The target is Immunity protein 40 domain-containing protein.

Target sequence: MIAVLEQLIDKYHHLGIVKAGELLLRPADAISLADELEQMGMLILGVDLWYYIGQEIAEDPGSLDISQGTDVKNNAAIARDFIANKFPSRIAFVSLVWE

Starting binder sequence: METFKEEVRRKLNNYKGGLKFIKQYIDLYRESPEKVTKREMEVLKEIVEDILSLSDFYEARVSEKSPDYKEILEIKAEAKKLKKQIEEILKEMS

Computed backbone of the complex, before any changes:
Amino acid sequence: MIAVLEQLIDKYHHLGIVKAGELLLRPADAISLADELEQMGMLILGVDLWYYIGQEIAEDPGSLDISQGTDVKNNAAIARDFIANKFPSRIAFVSLVWE
Amino acid sequence: METFKEEVRRKLNNYKGGLKFIKQYIDLYRESPEKVTKREMEVLKEIVEDILSLSDFYEARVSEKSPDYKEILEIKAEAKKLKKQIEEILKEMS
């Protein structure tokens, strides 16, 4: 694991919350992380969605799965578009999956 | 690398957890209605509707001989039951 990646992830931990081992980010912050992951050549595999109910945060049944894609740039573009435009208004946070 | 069978297993576990959570909130409303807002109940309706739609997707793609198929049908049955209860509650809250 690259020290630069670790510093990047630490930055985003200050902007989000951790739930069930996942880093949950507001949509705008997740778009920024997707940009930085793309610049590092990381392949985004999906986006998980999270919503509030009462004081709890729960994992949404919907998600984006783009693990079949192999193009770093294309997958990042799809993920950003999904986060910006394509999930229900109930969603409060997203988490990214990459390799 | 996740296979389709592993994906289905993971998704069904997520849906089961969601239905359990929804049932807990319905029970909470029945016991202490002031603790559950109309907006929260509307979110539960959205969730159960999405579980139904996504379960239909997997039902069409999973072999009828797989144990996962039976589980999908059970999830759909429970989701329909909970959806009806949520709809009744939302009428009471109107």

All structures and binding outcomes described here are computed predictions, and none comes from a laboratory measurement.

The first design makes the edit Glu2Ala in the binder's N-terminal loop, where the glutamate lies close to another negative charge, the target's Asp65. It ranks better than the start and becomes the reference, the best design so far, on which further edits are made and judged. Ala2 only grazes the target's Ser67, and the binder's Glu7 now rests against Asp65. Relief of repulsion between two acids is the likely benefit.

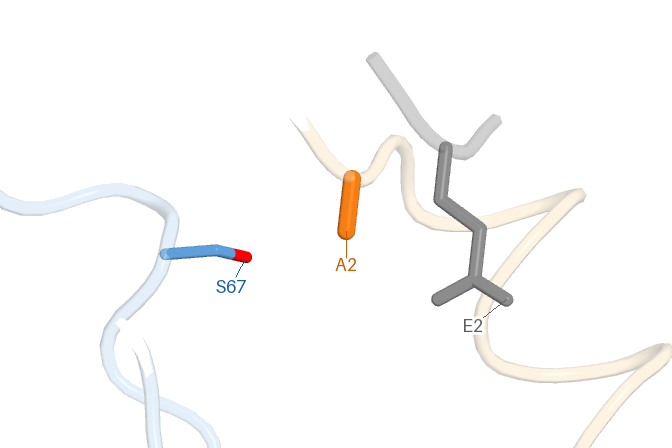
Glu2Ala beside the target's Ser67, with the old side chain in gray, the new one in orange and the target residue in blue. The close-ups each come from a single predicted structure, whose polar contacts are dashed; the text follows the consensus of the predictions, so the two can differ.

Asn14Tyr replaces a helix 1 residue that lies against the target's Glu59. The edit is predicted to be strongly deleterious, and the binder can no longer be placed reliably on the target. There are no new contacts to interpret, but a rigid aromatic ring may fit poorly against this polar stretch.

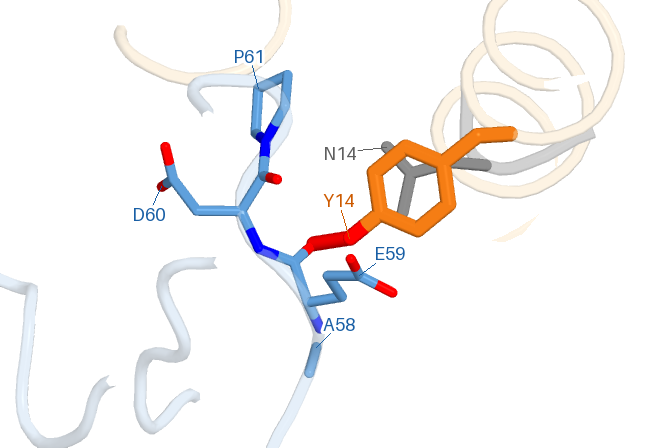
Asn14Tyr, shown with the target's Ala58, Glu59, Asp60 and Pro61.

Ala2Thr + Leu44His + Ile47Thr changes the loop residue near the target's Ser67 and two hydrophobic residues of helix 2. Leu44 touches the target's Ile53, while Ile47 sits among its Tyr51, Pro61 and Arg90. This design ranks far worse and has no dependable binding mode. Making two nonpolar contacts more polar is a plausible cause, although the three edits cannot be separated.

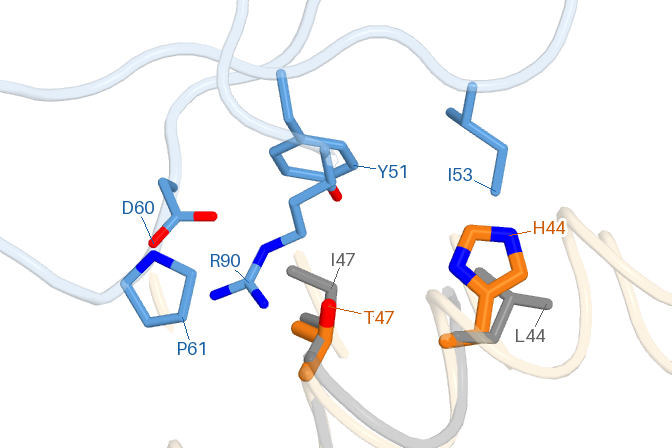
Ile47Thr and Leu44His, overlaid on the reference pose, with the target's Tyr51, Ile53, Asp60, Pro61 and Arg90.

In helix 1, Tyr25Leu exchanges a ring that leans on the target's Ile53 for a branched aliphatic side chain. The result ranks far below the reference, with the binder's position left uncertain. Hydrophobic character alone seems insufficient here: leucine lacks the reach, flat face and hydroxyl of tyrosine, any of which could matter.

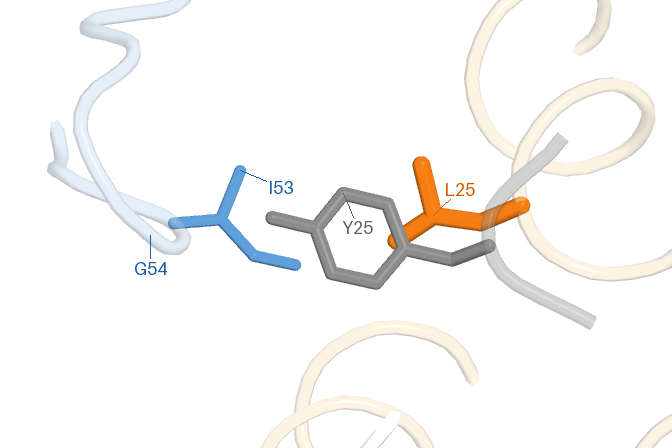
Tyr25Leu next to the target's Ile53 and Gly54.

Gln24Lys alters the neighboring helix 1 position, where glutamine has no consistent partner on the target. It is predicted to be beneficial and joins the reference. Lys24 forms a salt bridge with the target's Glu56, which probably explains the gain. Contacts also appear farther away: the binder's Met1 meets the target's Gln68, its Arg10 pairs with the target's Asp65, and its Asn14 hydrogen-bonds to the target backbone at Asp60.

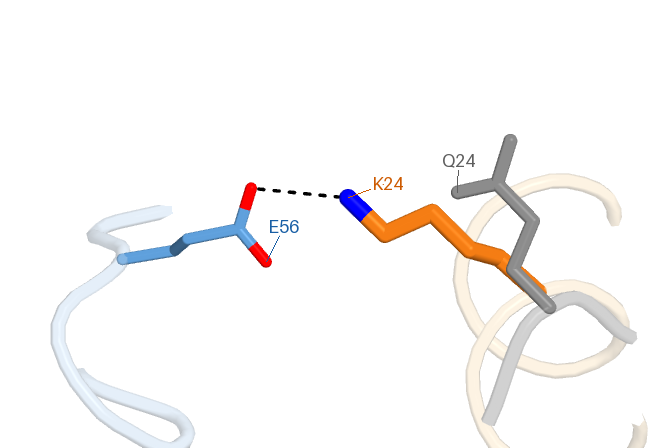
Gln24Lys and the target's Glu56.

Val43Gly removes a helix 2 side chain that contacts the target's Tyr51. The design ranks far worse, and no convincing complex is predicted. Glycine leaves nothing to cover the tyrosine ring and also tends to destabilize helices, so both packing and fold may suffer.

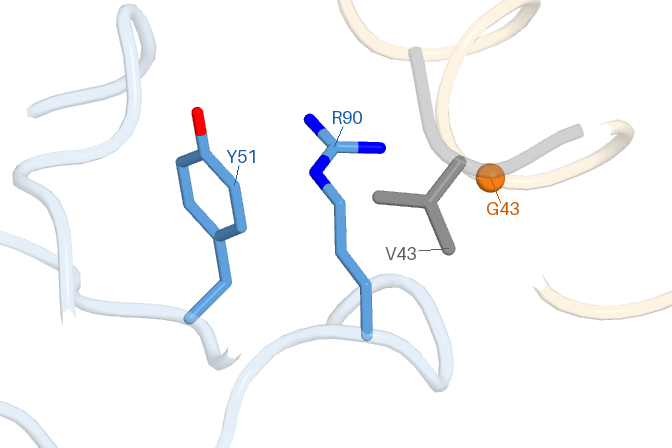
Val43Gly, shown with the target's Tyr51 and Arg90.

Lys11Ala + Asn14Arg replaces two hydrogen-bonding residues of helix 1. Lys11 bonds to the target's Ser63, and Asn14 to the backbone of its Asp60. The pair ranks better and is carried forward. Ala11 makes no lasting contact, but Arg14 extends along the target's Glu59, Asp60 and Pro61, hydrogen-bonding to the Pro61 backbone and to Ser63. The binder's Glu7 also gains a hydrogen bond to the target's Gln68. Arginine appears to take over the lysine's role while suiting the acidic surroundings, though neither edit is tested alone.

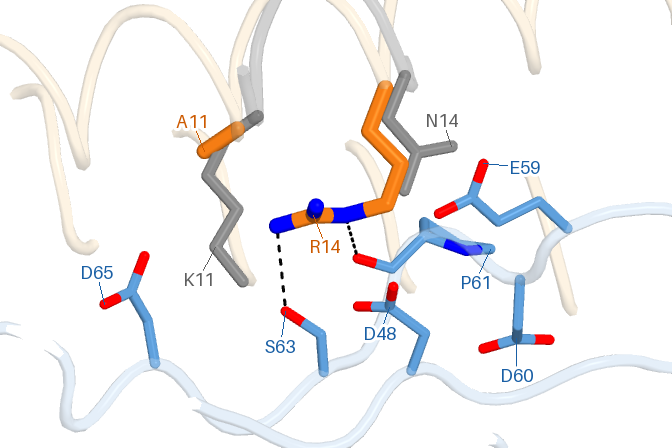
Asn14Arg and Lys11Ala with the target's Asp48, Glu59, Asp60, Pro61, Ser63 and Asp65.

Glu7Val + Arg14Asn + Ile47Val spans both interface helices. Glu7 presses against the target's like-charged Asp65 and bonds to its Gln68, Arg14 holds the contacts just described, and Ile47 touches the target's Tyr51, Pro61 and Arg90. The combination is predicted to be beneficial and becomes the reference. Val7 lies against Asp65 and Gln68 without a charge conflict, and Asn14 returns to Glu59 and the Asp60 backbone. Val47 keeps the isoleucine's partners, while the binder's Val43 now also reaches the target's Ile53 and Arg90. Less repulsion or a closer seating of helix 2 could account for the gain; the result does not show that asparagine is preferable to arginine at position 14.

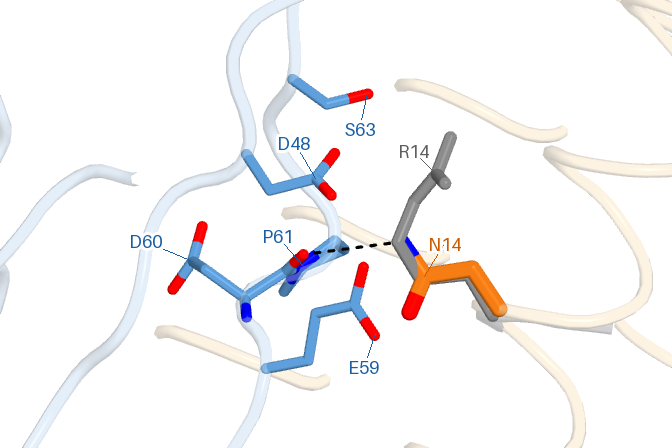
Arg14Asn with the target's Asp48, Glu59, Asp60, Pro61 and Ser63.

Lys24Gly + Leu54Val changes the lysine paired with the target's Glu56 and a helix 2 leucine resting on its Pro61. Together the edits rank far worse. Neither new residue keeps a stable contact, and the binder's Tyr25 loses both its hydrogen bond and its packing with Glu56. The cost could come from releasing Glu56, uncovering Pro61 or placing glycine in a helix.

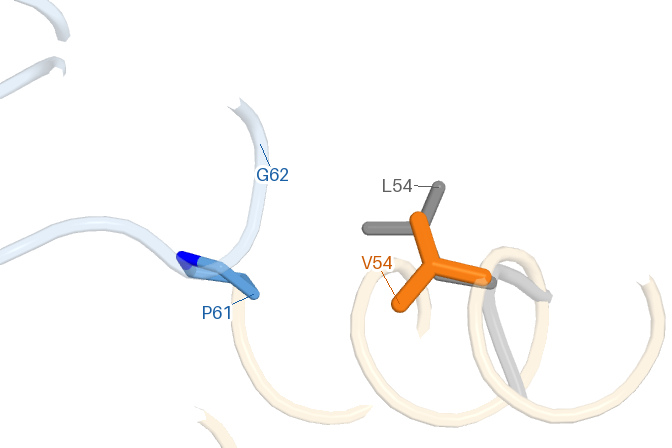
Leu54Val near the target's Pro61 and Gly62.

Val47Asn puts an amide where the binder's valine meets the target's Tyr51, Pro61 and Arg90. The predicted effect is strongly deleterious, with no trustworthy placement of the binder. Because the two side chains are similar in size, polarity is the likelier problem: an amide enclosed by tyrosine and proline rings would give up water with few hydrogen bonds in return.

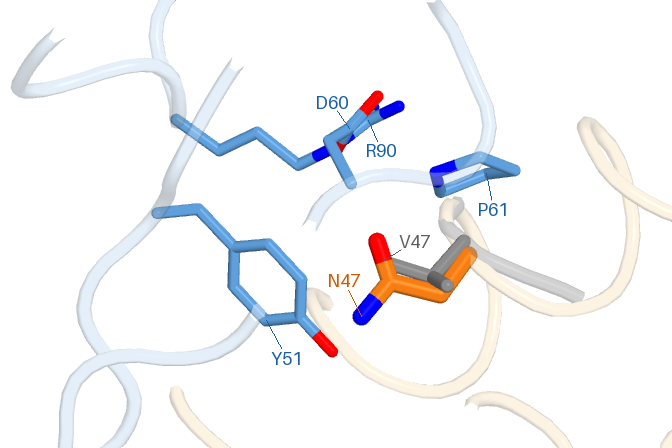
Val47Asn, overlaid on the reference pose, with the target's Tyr51, Asp60, Pro61 and Arg90.

At the binder's N-terminus, Met1Lys replaces a side chain lying across the target's Gln68 and Thr70. The edit is predicted to be neutral and is not kept. Lysine touches the same residues, suggesting that its long aliphatic stem can stand in for methionine.

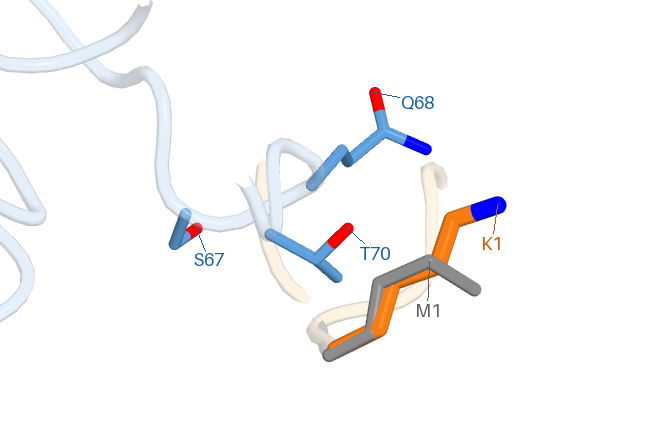
Met1Lys beside the target's Ser67, Gln68 and Thr70.

The next design is Ala2Ile + Asn14Phe + Phe21Lys. In the reference, Ala2 touches the target's Ser67 and shares a backbone hydrogen bond with it, Asn14 engages its Glu59 and Asp60, and Phe21 in helix 1 covers its Ile53, Glu56 and Ala58. The design ranks far worse. Ile2 and Phe14 still touch Ser67 and Glu59, respectively, but both hydrogen bonds are gone, and Lys21 trades the ring's packing for a salt bridge with Glu56. The binder's Met1, Val7 and Arg10 also lose their respective contacts with the target's Thr70, Gln68 and Ser67. A loosened N-terminal region may be responsible, and the ring at position 14 recalls Asn14Tyr.

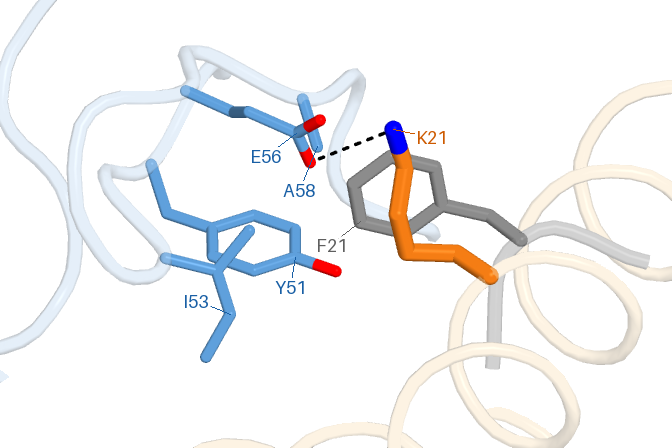
Phe21Lys with the target's Tyr51, Ile53, Glu56 and Ala58.

Met1Gln places an uncharged polar residue where methionine contacts the target's Gln68 and Thr70. It ranks about level with the reference, which stays unchanged. Gln1 preserves both contacts and adds a hydrogen bond to the Gln68 backbone. That bond brings no evident advantage, perhaps because water competes readily at a chain end.

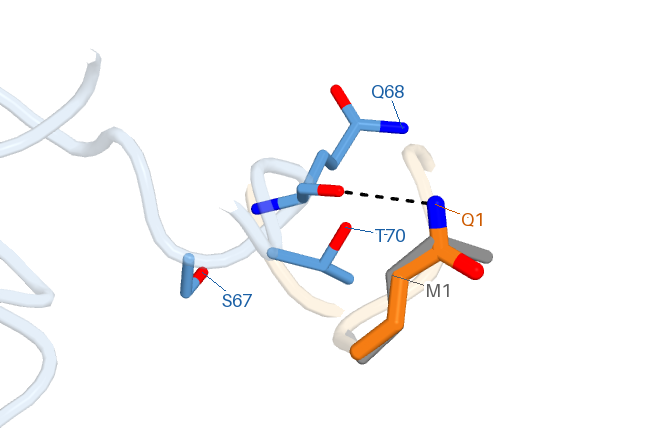
Met1Gln beside the target's Ser67, Gln68 and Thr70.

Thr3Ile + Asp50Ala edits a loop threonine that brushes the target's Gln68 and a helix 2 aspartate with mixed surroundings, salt-bridged to the target's Arg90 but close to its Asp60. This pair is predicted to be deleterious. Ile3 settles against Gln68 and the binder's Glu46 against Arg90, but Ala50 hardly reaches the target's Pro61 or Arg90. The binder's Met1 loses its contacts, and Ala2 its backbone bond to the target's Ser67. The missing salt bridge, the disturbed N-terminus or both may outweigh any relief of repulsion.

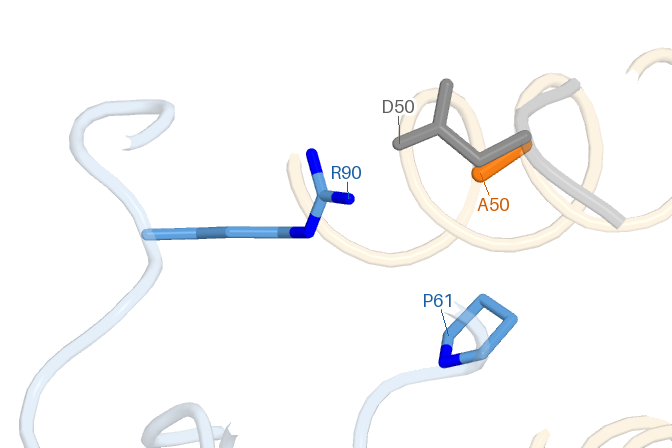
Asp50Ala with the target's Pro61 and Arg90.

Tyr15Arg + Leu44Val replaces the helix 1 ring that sits on the target's Pro61 and shortens the helix 2 residue touching its Ile53. The design falls far below the reference and yields no reliable docked structure. Aromatic rings pack well on proline, and valine has less reach than leucine, so either edit could weaken a nonpolar contact.

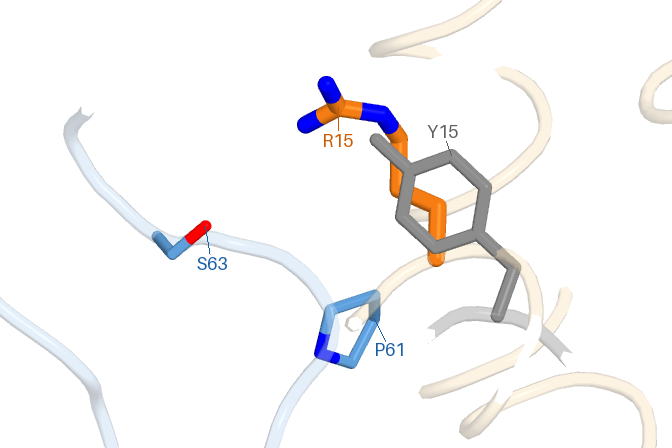
Tyr15Arg near the target's Pro61 and Ser63.

Arg10Gln + Tyr25Arg + Leu44Arg removes one arginine and introduces two. Arg10 pairs with the target's Asp65 and hydrogen-bonds to its Ser67, Tyr25 and Leu44 both touch its Ile53, and Tyr25 also lies against and bonds to its Glu56. The edits are predicted to be strongly deleterious, leaving the binding geometry unresolved. Surrounding an isoleucine with charges while giving up a salt bridge is a likely explanation, though the share of each edit is unknown.

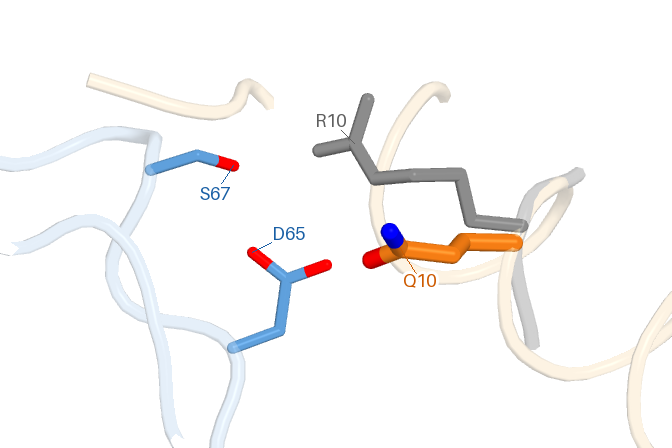
Arg10Gln, overlaid on the reference pose, with the target's Asp65 and Ser67.

Phe21Lys is now made alone, replacing the ring over the target's Ile53, Glu56 and Ala58. The ranking is essentially unchanged, and the reference keeps phenylalanine. Lys21 forms a salt bridge with Glu56, while the binder's Tyr25 stops packing against that residue. The charge pair seems to offset the lost packing. This points to Ala2Ile, Asn14Phe or an interaction among the edits as the source of the earlier triple's large drop.

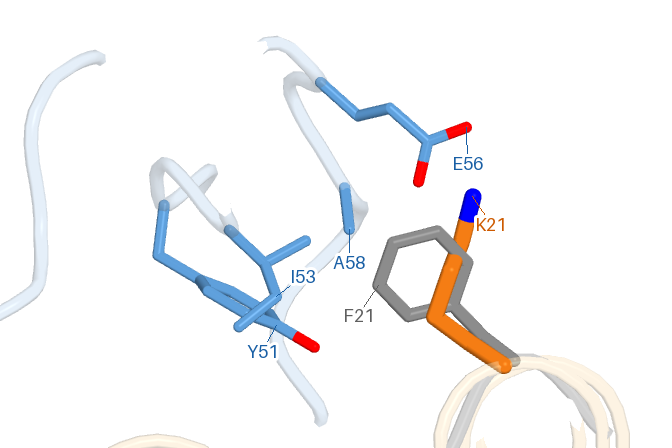
Phe21Lys as a single edit, with the target's Tyr51, Ile53, Glu56 and Ala58.

Phe21Ala + Leu44Tyr + Asp50Asn removes that same ring, enlarges the residue on the target's Ile53, and neutralizes the aspartate near its Arg90 and Asp60. The design ranks far worse, and its position on the target cannot be established. Lost packing, crowding near Ile53 and loss of the salt bridge are all possible causes, with no contacts available to distinguish them.

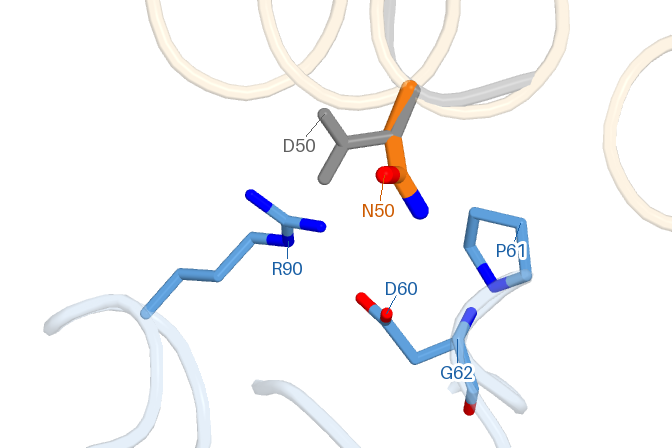
Asp50Asn, overlaid on the reference pose, with the target's Asp60, Pro61, Gly62 and Arg90.

The best design overall is the eighth, which differs from the start by Glu2Ala + Glu7Val + Lys11Ala + Gln24Lys + Ile47Val. It ranks far better than the start, and its interface is predicted with confidence.

Final binder sequence: MATFKEVVRRALNNYKGGLKFIKKYIDLYRESPEKVTKREMEVLKEVVEDILSLSDFYEARVSEKSPDYKEILEIKAEAKKLKKQIEEILKEMS

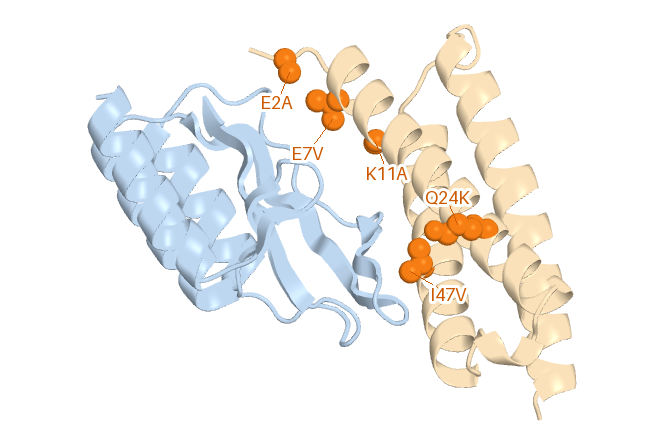
The whole final complex, with the target in pale blue, the binder in pale orange and the side chains that differ from the start as orange spheres.

The predictions favor a binder that covers the target's Tyr51, Ile53 and Pro61 with nonpolar and aromatic side chains. Single edits give the clearest support for tyrosine at binder position 25, a side chain such as valine at 43, and valine or isoleucine at 47. The binder's Leu44 and Glu40 also contact Ile53, with Glu40 bonding to the target's Gly54 backbone, while its Tyr15, Ile51 and Leu54 surround Pro61. Every design that changes position 15, 44 or 54 ranks far worse, but always with other edits present, and positions 40 and 51 are untested.

Around this center, the predictions favor matching charges locally. The target's Glu56 suits lysine at binder position 24, and its Asp65 suits Arg10, with small uncharged residues in place of acids at 2 and probably 7. The target's Arg90 pairs with the binder's Glu46 and Asp50, so the aspartate appears worth keeping despite the target's nearby Asp60. Binder position 14 accommodates asparagine or arginine, both of which can bond to the target backbone. There is more freedom at position 1, which accepts lysine or glutamine, and at 21, which accepts lysine.

On the binder, the predictions argue against aromatic rings at 14, leucine at 25, glycine at 43 and polar residues at 47. Less directly, they also disfavor adding charge at 25 and 44 or stripping away the contacts with the target's Glu56 and Pro61.